Interviewer: We start with a 74-residue helical minibinder against a fimbrial-type adhesion domain-containing protein from Serratia.

Target: MNNTVNGTINFAGQIVAQTMGIEEGGIIVQRPRSAGLTVSVNGSETQNGYVQLGAVSEVQLANSGAQAQATRFDIRVAGIPEQYTHALVFFEGGATVDAVTGGLINMAEAGNVQIQLRDQQNNIVQAGSNAQMVSSAFFPVMNGEVYASFAANFCSTGRATPGNVASKVDYTLYLFELAA

Starting binder: SKEFEKLFEILDKRLDKNIEDYRKILGESFSEEFLDEAFEKNMDKYIELKNSGKDFIAQAKLKAILMRLWEKNQ

Modelled complex:
């Protein structure tokens, strides 16, 4: 009998709020407020969000590369100074990111499963890789706001085994000006 | 688009080797009427970022510049 697999991911991120263009290289949002910037992930007013993928049967993840349980999530930044016209969202590499696949490594009990990130055009987002700097990673600033939409799904790296799935990824949102 | 991404790769390389010729290089792919005052402002900032060793942000800036040109040229 196949067991149910449950998954949860968290995000940690940085937004450079206080600087023109050049500080776009690394974004740190300081709470309780960063000079008028408001950051929310899936409606939670924090730069650290929570995405619940739910449960999937191991049979759906029996073969390497199988995918299941696509779940959308948003990163919203508001209060952006008017000189900034564009944003680039970059998912950082790190201890929870597979350097080969760009997927999120499971930190919980289930085996042979990762969390795969998708952009709004359903392209795979390779966290930690500059390959994610594609046209769909750029977002216009509209009325001082950016809404960046993504999805996450389970992806098997072999025959998945039952258990919980948990991971996380850091993100950096780079704000810059493109003069009109 | 897959076409634009390939063009960007080529132009990024060419500009890295010959940044002083950027107007000539980009003029081969994009109409001169789109290489306006805003374009020059944005290229100045791109060059500034490159000269400061901020390659990732410079590349992001360049891609945004070229995406705008690509869209205008469509």
């Amino acid at each position: 009998m196949n067991n149910t697999v449950n998954g949860t991911i968290n995000f940690a991120g940085q937004i450079v709020a206080q600087t023109m263009g050049i500080e776009e290289g690394g974004i740190i949002v300081q709470r309780p407020r960063s000079a008028g910037l408001t950051v929310s992930v899936n409606g939670s007013e924090t730069q650290n969000g929570y995405v619940q993928l739910g449960a999937v049967s191991e049979v759906q993840l029996a073969n390497s590369g199988a995918q299941a349980q696509a779940t959308r999530f948003d990163i919203r930044v508001a209060g952006i100074p008017e000189q900034y016209t564009h944003a680039l969202v970059f998912f950082e590499g790190g201890a929870t990111v597979d350097a080969v696949t760009g997927g999120l490594i499971n930190m919980a009990e289930a085996g042979n499963v990762q969390i795969q990130l998708r952009d709004q055009q359903n392209n795979i987002v390779q966290a930690g890789s500059n390959a994610q700097m594609v046209s769909s990673a750029f977002f216009p600033v509209m009325n001082g706001e950016v809404y960046a939409s993504f999805a996450a799904n389970f992806c098997s790296t072999g025959r998945a085994t039952p258990g919980n799935v948990a991971s996380k990824v850091d993100y950096t949102l780079y704000l810059f000006e493109l003069a009109a | 688009s897959k076409e634009f991404e390939k063009l960007f790769e080529i132009l990024d390389k060419r500009l890295d080797k010959n940044i002083e010729d950027y107007r000539k290089i980009l003029g081969e792919s994009f109409s001169e009427e789109f290489l306006d005052e805003a374009f020059e402002k944005n290229m100045d900032k791109y060059i500034e970022l490159k000269n400061s060793g901020k390659d990732f942000i410079a590349q992001a800036k360049l891609k945004a510049i070229l995406m705008r040109l690509w869209e205008k040229n469509q």

How does it sit?

Designer: Mostly on its fourth helix. Binder F56 lies against target L88, F90, N130, M133 and Y174, and the following turns cover target F138, F176 and L178. The third helix meets the target's tail, L178 to A180, while binder E5 reaches target V134 and S135. All structures and outcomes here are computed, not measured, and may be mistaken.

Interviewer: The first candidate changes the binder by L7I+K61Y. L7 has no steady target contact, and K61 hydrogen-bonds to the backbone of target E177. What happens?

Designer: Predicted affinity increases, and this becomes the baseline. Y61 keeps that bond and also rests against target F176 and E177, while I7 stays out of the interface. The ring's added packing is the likely reason, though both substitutions arrive together.

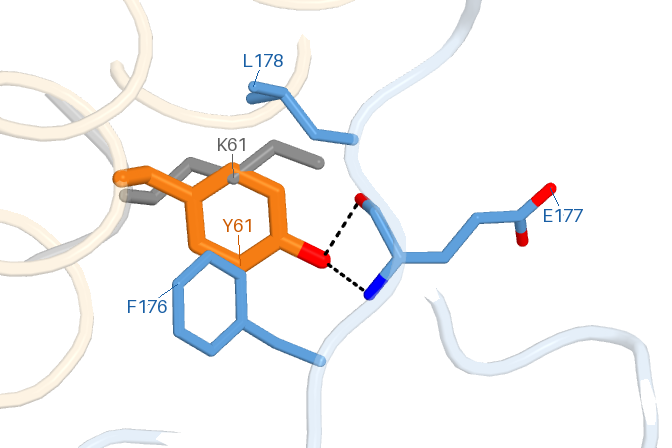
K61Y beside target F176, E177 and L178, with the old side chain gray, the new one orange and target residues blue. In every panel, a dashed line is a polar contact in that particular model; a bond that most other predictions lack is treated as absent in the text.

Interviewer: What about I47K, at a third-helix position with no lasting target contact?

Designer: The modelled interface deteriorates sharply, so I47 stays. K47 doesn't engage the target either, but contacts shift around the target's tail and V134. Possibly the isoleucine supports the binder's own fold in a way a charged residue cannot.

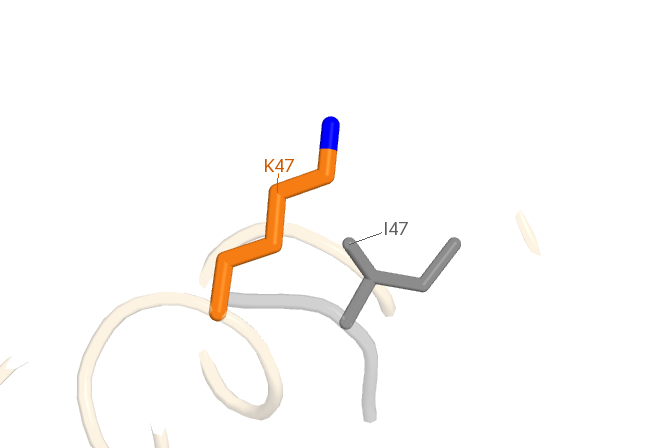
I47K, with no target residue near enough to draw.

Interviewer: Binder Q59 leans on target M133. How does Q59E fare?

Designer: It is expected to hurt, and the baseline stands. E59 still touches M133 and adds a hydrogen bond to target N130, while binder E5 loses one to target S135. The new bond may not repay the cost of partly shielding a charge from water.

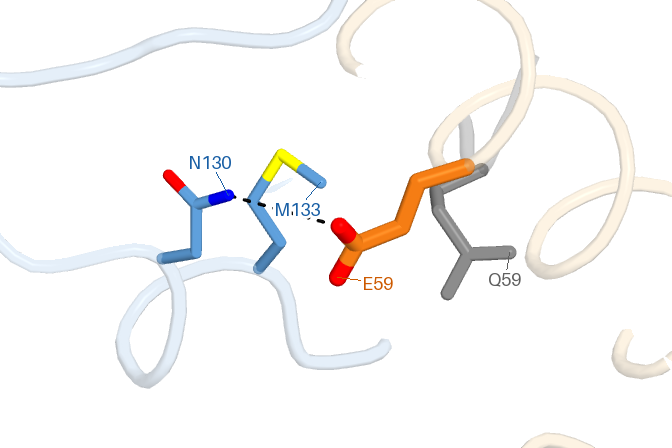
Q59E beside target N130 and M133.

Interviewer: And K17A+Q59E+A64L? K17 is off the interface, Q59 touches target M133, and A64 touches target F176 and L178.

Designer: The modelled interface improves, and all three are carried forward. L64 keeps alanine's partners and reaches target H86 and F138 too. E59 stays on M133, A17 makes no contact, and binder E5 lets go of the target. Since Q59E alone was unfavorable, leucine filling a hydrophobic gap is a plausible explanation, but its effect isn't separated from K17A.

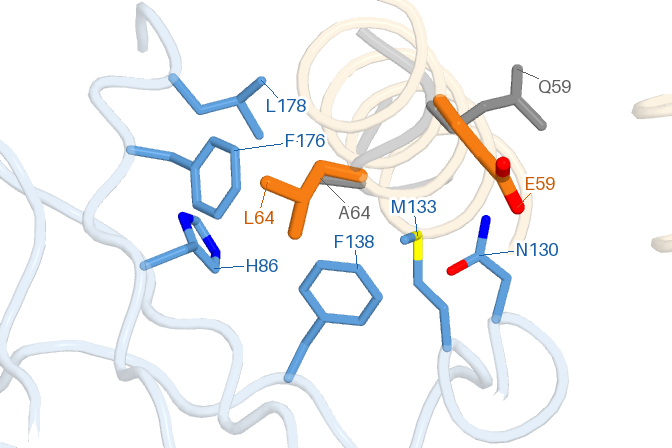
A64L and Q59E among target H86, N130, M133, F138, F176 and L178.

Interviewer: N18 sits in a binder loop, without a steady target partner. What does N18L do?

Designer: It is expected to help, giving a new baseline. L18 remains outside the interface, but binder F4 now meets target S135, E5 regains target V134 and the S135 backbone, and K63 loses its packing against target M133. Leucine might settle the first helix, though no direct contact explains the gain.

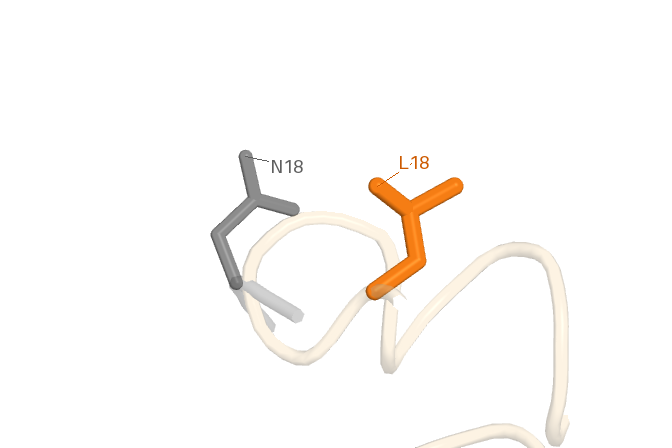
N18L, with the old binder laid onto the new pose and no target residue close enough to show.

Interviewer: Consider E5D+Y61D. E5 touches target V134 and bonds to the S135 backbone; Y61 now lies along target F176, E177 and L178.

Designer: Predicted affinity decreases steeply, and neither is kept. The binder can't be placed reliably, so there are no new contacts to read. Aspartate shortens one side chain and removes the other's ring, and either could matter.

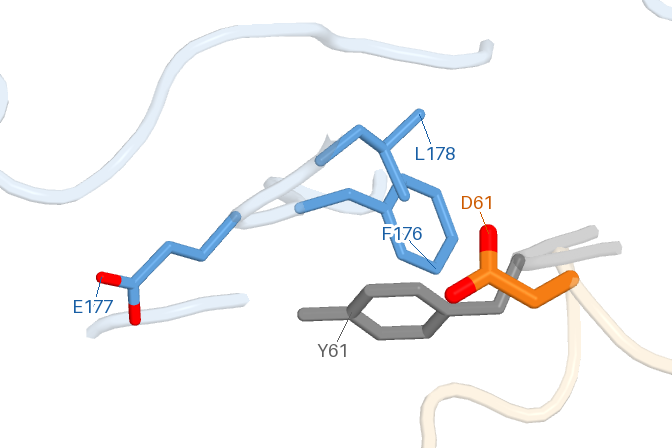
Y61D beside target F176, E177 and L178.

Interviewer: What of F56D? That phenylalanine sits among target L88, F90, N130, M133 and Y174.

Designer: It is expected to hurt badly, so F56 remains. D56 offers only a hydrogen bond to target N130, and the packing is gone. A small, charged group probably suits this largely hydrophobic patch poorly.

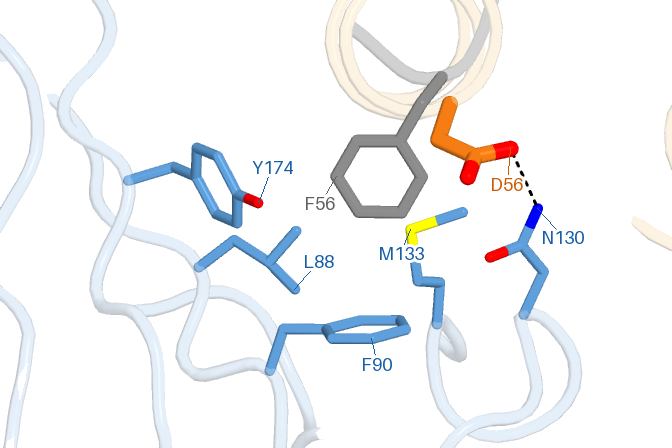
F56D among target L88, F90, N130, M133 and Y174.

Interviewer: How about F4Q+I57F+A60M? On the target, F4 touches S135, I57 touches Y174, and A60 touches F138 and F176.

Designer: The modelled interface deteriorates greatly, and the candidate is dropped. Q4 loses its contact. F57 adds target N3 and F176, while M60 reaches target L88 and M133 but leaves F138. The extra bulk may shift the fourth helix, although the three effects can't be separated.

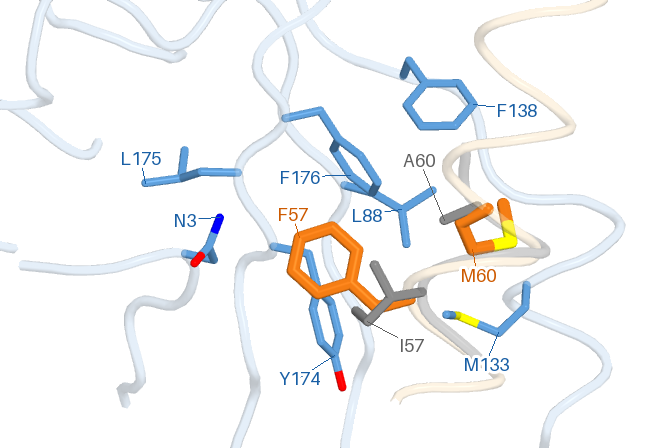
A60M and I57F with target residues including L88, M133, F138, Y174 and F176.

Interviewer: Take N42S+Y61H+L64G. N42 touches target L178 and A179, bonding to the latter's backbone. Y61 covers target F176 to L178, and L64 meets target H86, F138, F176 and L178.

Designer: There is a large decrease in predicted affinity, so the baseline holds. No trustworthy arrangement of the complex emerges. All three side chains shrink around target L178, which presumably removes packing, and glycine may also loosen the helix.

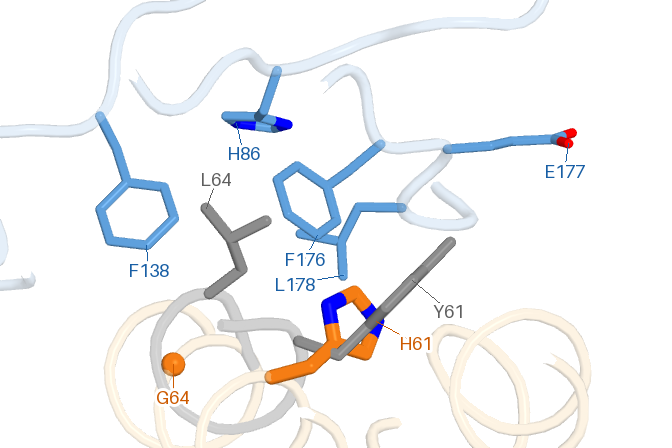
Y61H and L64G laid onto the earlier design's pose, near target H86, F138, F176, E177 and L178.

Interviewer: Binder R68 rests on target L178 and hydrogen-bonds to the A179 backbone. What happens with R68L?

Designer: Predicted affinity decreases markedly, and arginine stays. L68 still touches L178, but its side chain cannot make the hydrogen bond. That suggests the target's tail needs a polar partner for its backbone as well as hydrophobic cover.

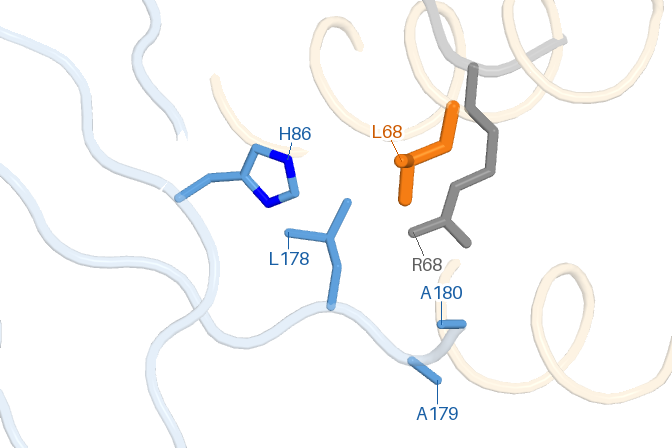
R68L beside target H86, L178, A179 and A180.

Interviewer: Y61K puts the starting lysine back where tyrosine lies against target F176, E177 and L178. The result?

Designer: The modelled interface deteriorates substantially, so Y61 is retained. K61 preserves the bond to the E177 backbone but loses the packing, and binder F4 and E5 disengage too. This single substitution supports the idea that the ring contributes something the backbone bond doesn't.

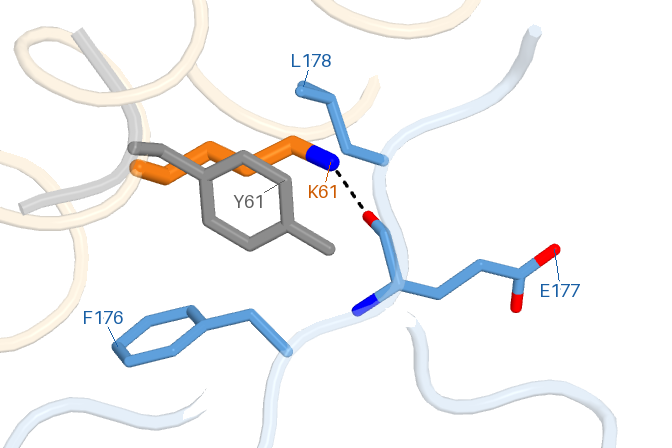
Y61K beside target F176, E177 and L178.

Interviewer: And A60L, where the alanine faces target F138 and F176?

Designer: That is expected to hurt severely and isn't adopted. The binder's position becomes uncertain. My inference is that the helix approaches the target too closely here for leucine, which also fits the earlier candidate containing A60M.

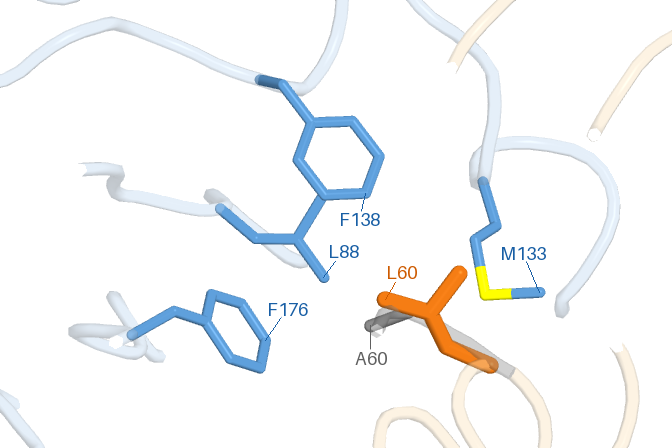
A60L among target L88, M133, F138 and F176.

Interviewer: What does Y61I do at the tyrosine's site along target F176 to L178?

Designer: Predicted affinity decreases greatly, leaving the baseline as it is. There is no dependable binding geometry to inspect. Hydrophobicity alone seems insufficient, perhaps because branched isoleucine cannot reproduce tyrosine's reach and flat face.

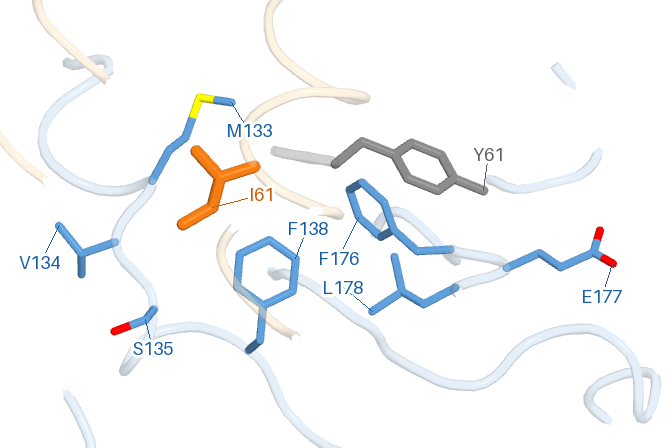
Y61I with target residues including F138, F176, E177 and L178.

Interviewer: How does E5V+E59V fare? E5 contacts target V134 and the S135 backbone, and E59 touches target M133.

Designer: The pair is expected to hurt considerably, so both glutamates stay. Where the binder would sit is unclear, and contacts therefore offer no explanation. Valine is less favorable in helices than glutamate, which could matter at either site.

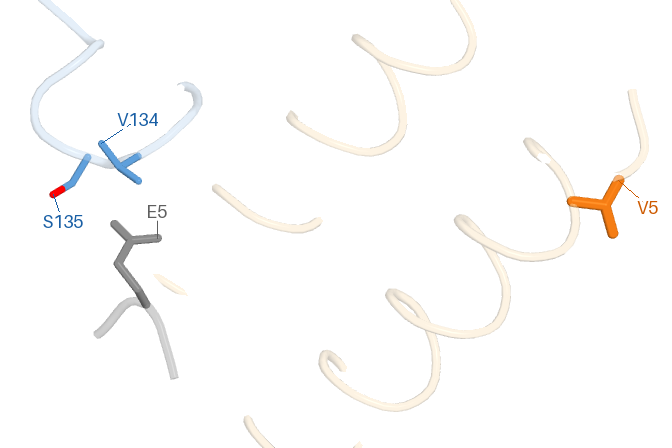
E5V laid onto the earlier design's pose, beside target V134 and S135.

Interviewer: E48K reverses a charge on the third helix, at a residue with no steady target contact. What follows?

Designer: The modelled interface deteriorates strongly, and E48 is kept. K48 finds no target partner either, while binder E5 loses its contacts and Y61 stops packing against target E177. Altered charge balance might be responsible, but the cause is unclear.

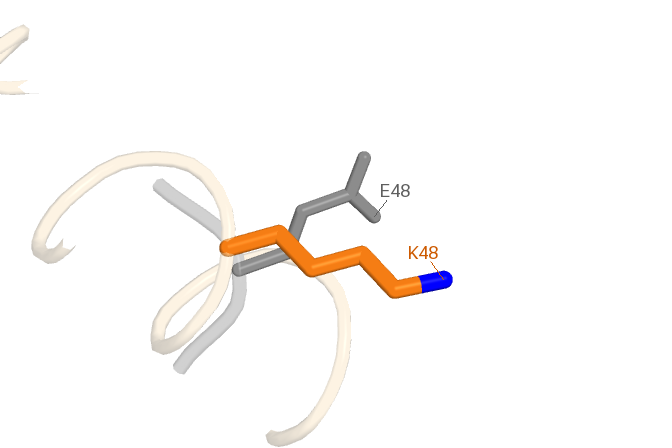
E48K, with no target residue within drawing distance.

Interviewer: And K41F+F56L? K41 touches target A179, while F56 spans target L88, F90, N130, M133 and Y174.

Designer: Predicted affinity decreases sharply, so neither is taken up. F41 still touches A179. L56 holds F90, M133 and Y174 but no longer reaches L88 or N130. Leucine may underfill the patch, consistent with F56D, though K41F could contribute.

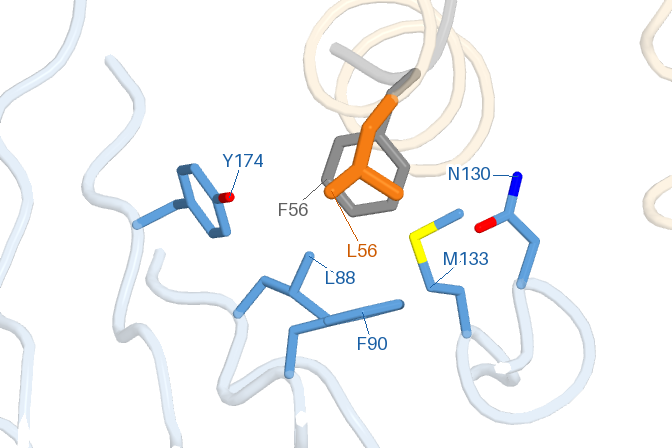
F56L among target L88, F90, N130, M133 and Y174.

Interviewer: Which design comes out best overall?

Designer: The one carrying L7I+K17A+N18L+Q59E+K61Y+A64L. Its predicted affinity is far above the starting design's, and its interface is modelled with confidence.

Final binder: SKEFEKIFEILDKRLDALIEDYRKILGESFSEEFLDEAFEKNMDKYIELKNSGKDFIAEAYLKLILMRLWEKNQ

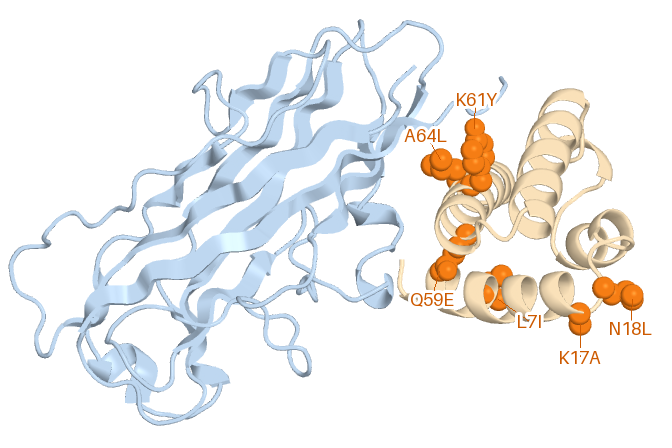
The whole final complex, with the target pale blue, the binder pale orange and side chains that differ from the start as orange spheres.

Interviewer: So what does this target want from a binder?

Designer: The predictions favor a fourth helix whose side chains match the target's hydrophobic face in shape. That means phenylalanine at binder position 56 against target L88, F90 and Y174, a small alanine at 60, tyrosine at 61 along target F176 to L178, and probably leucine at 64, reaching target H86 and F138. They also favor hydrogen bonds to the backbone of the target's tail, from binder R68 and perhaps N42.

Away from the interface, they prefer leucine at binder position 18 and disfavor lysine at 47 or 48. At the interface, they argue against aspartate at 56, bulk at 60, replacing the tyrosine at 61, and trading the polar tip of R68 for hydrophobic contact alone.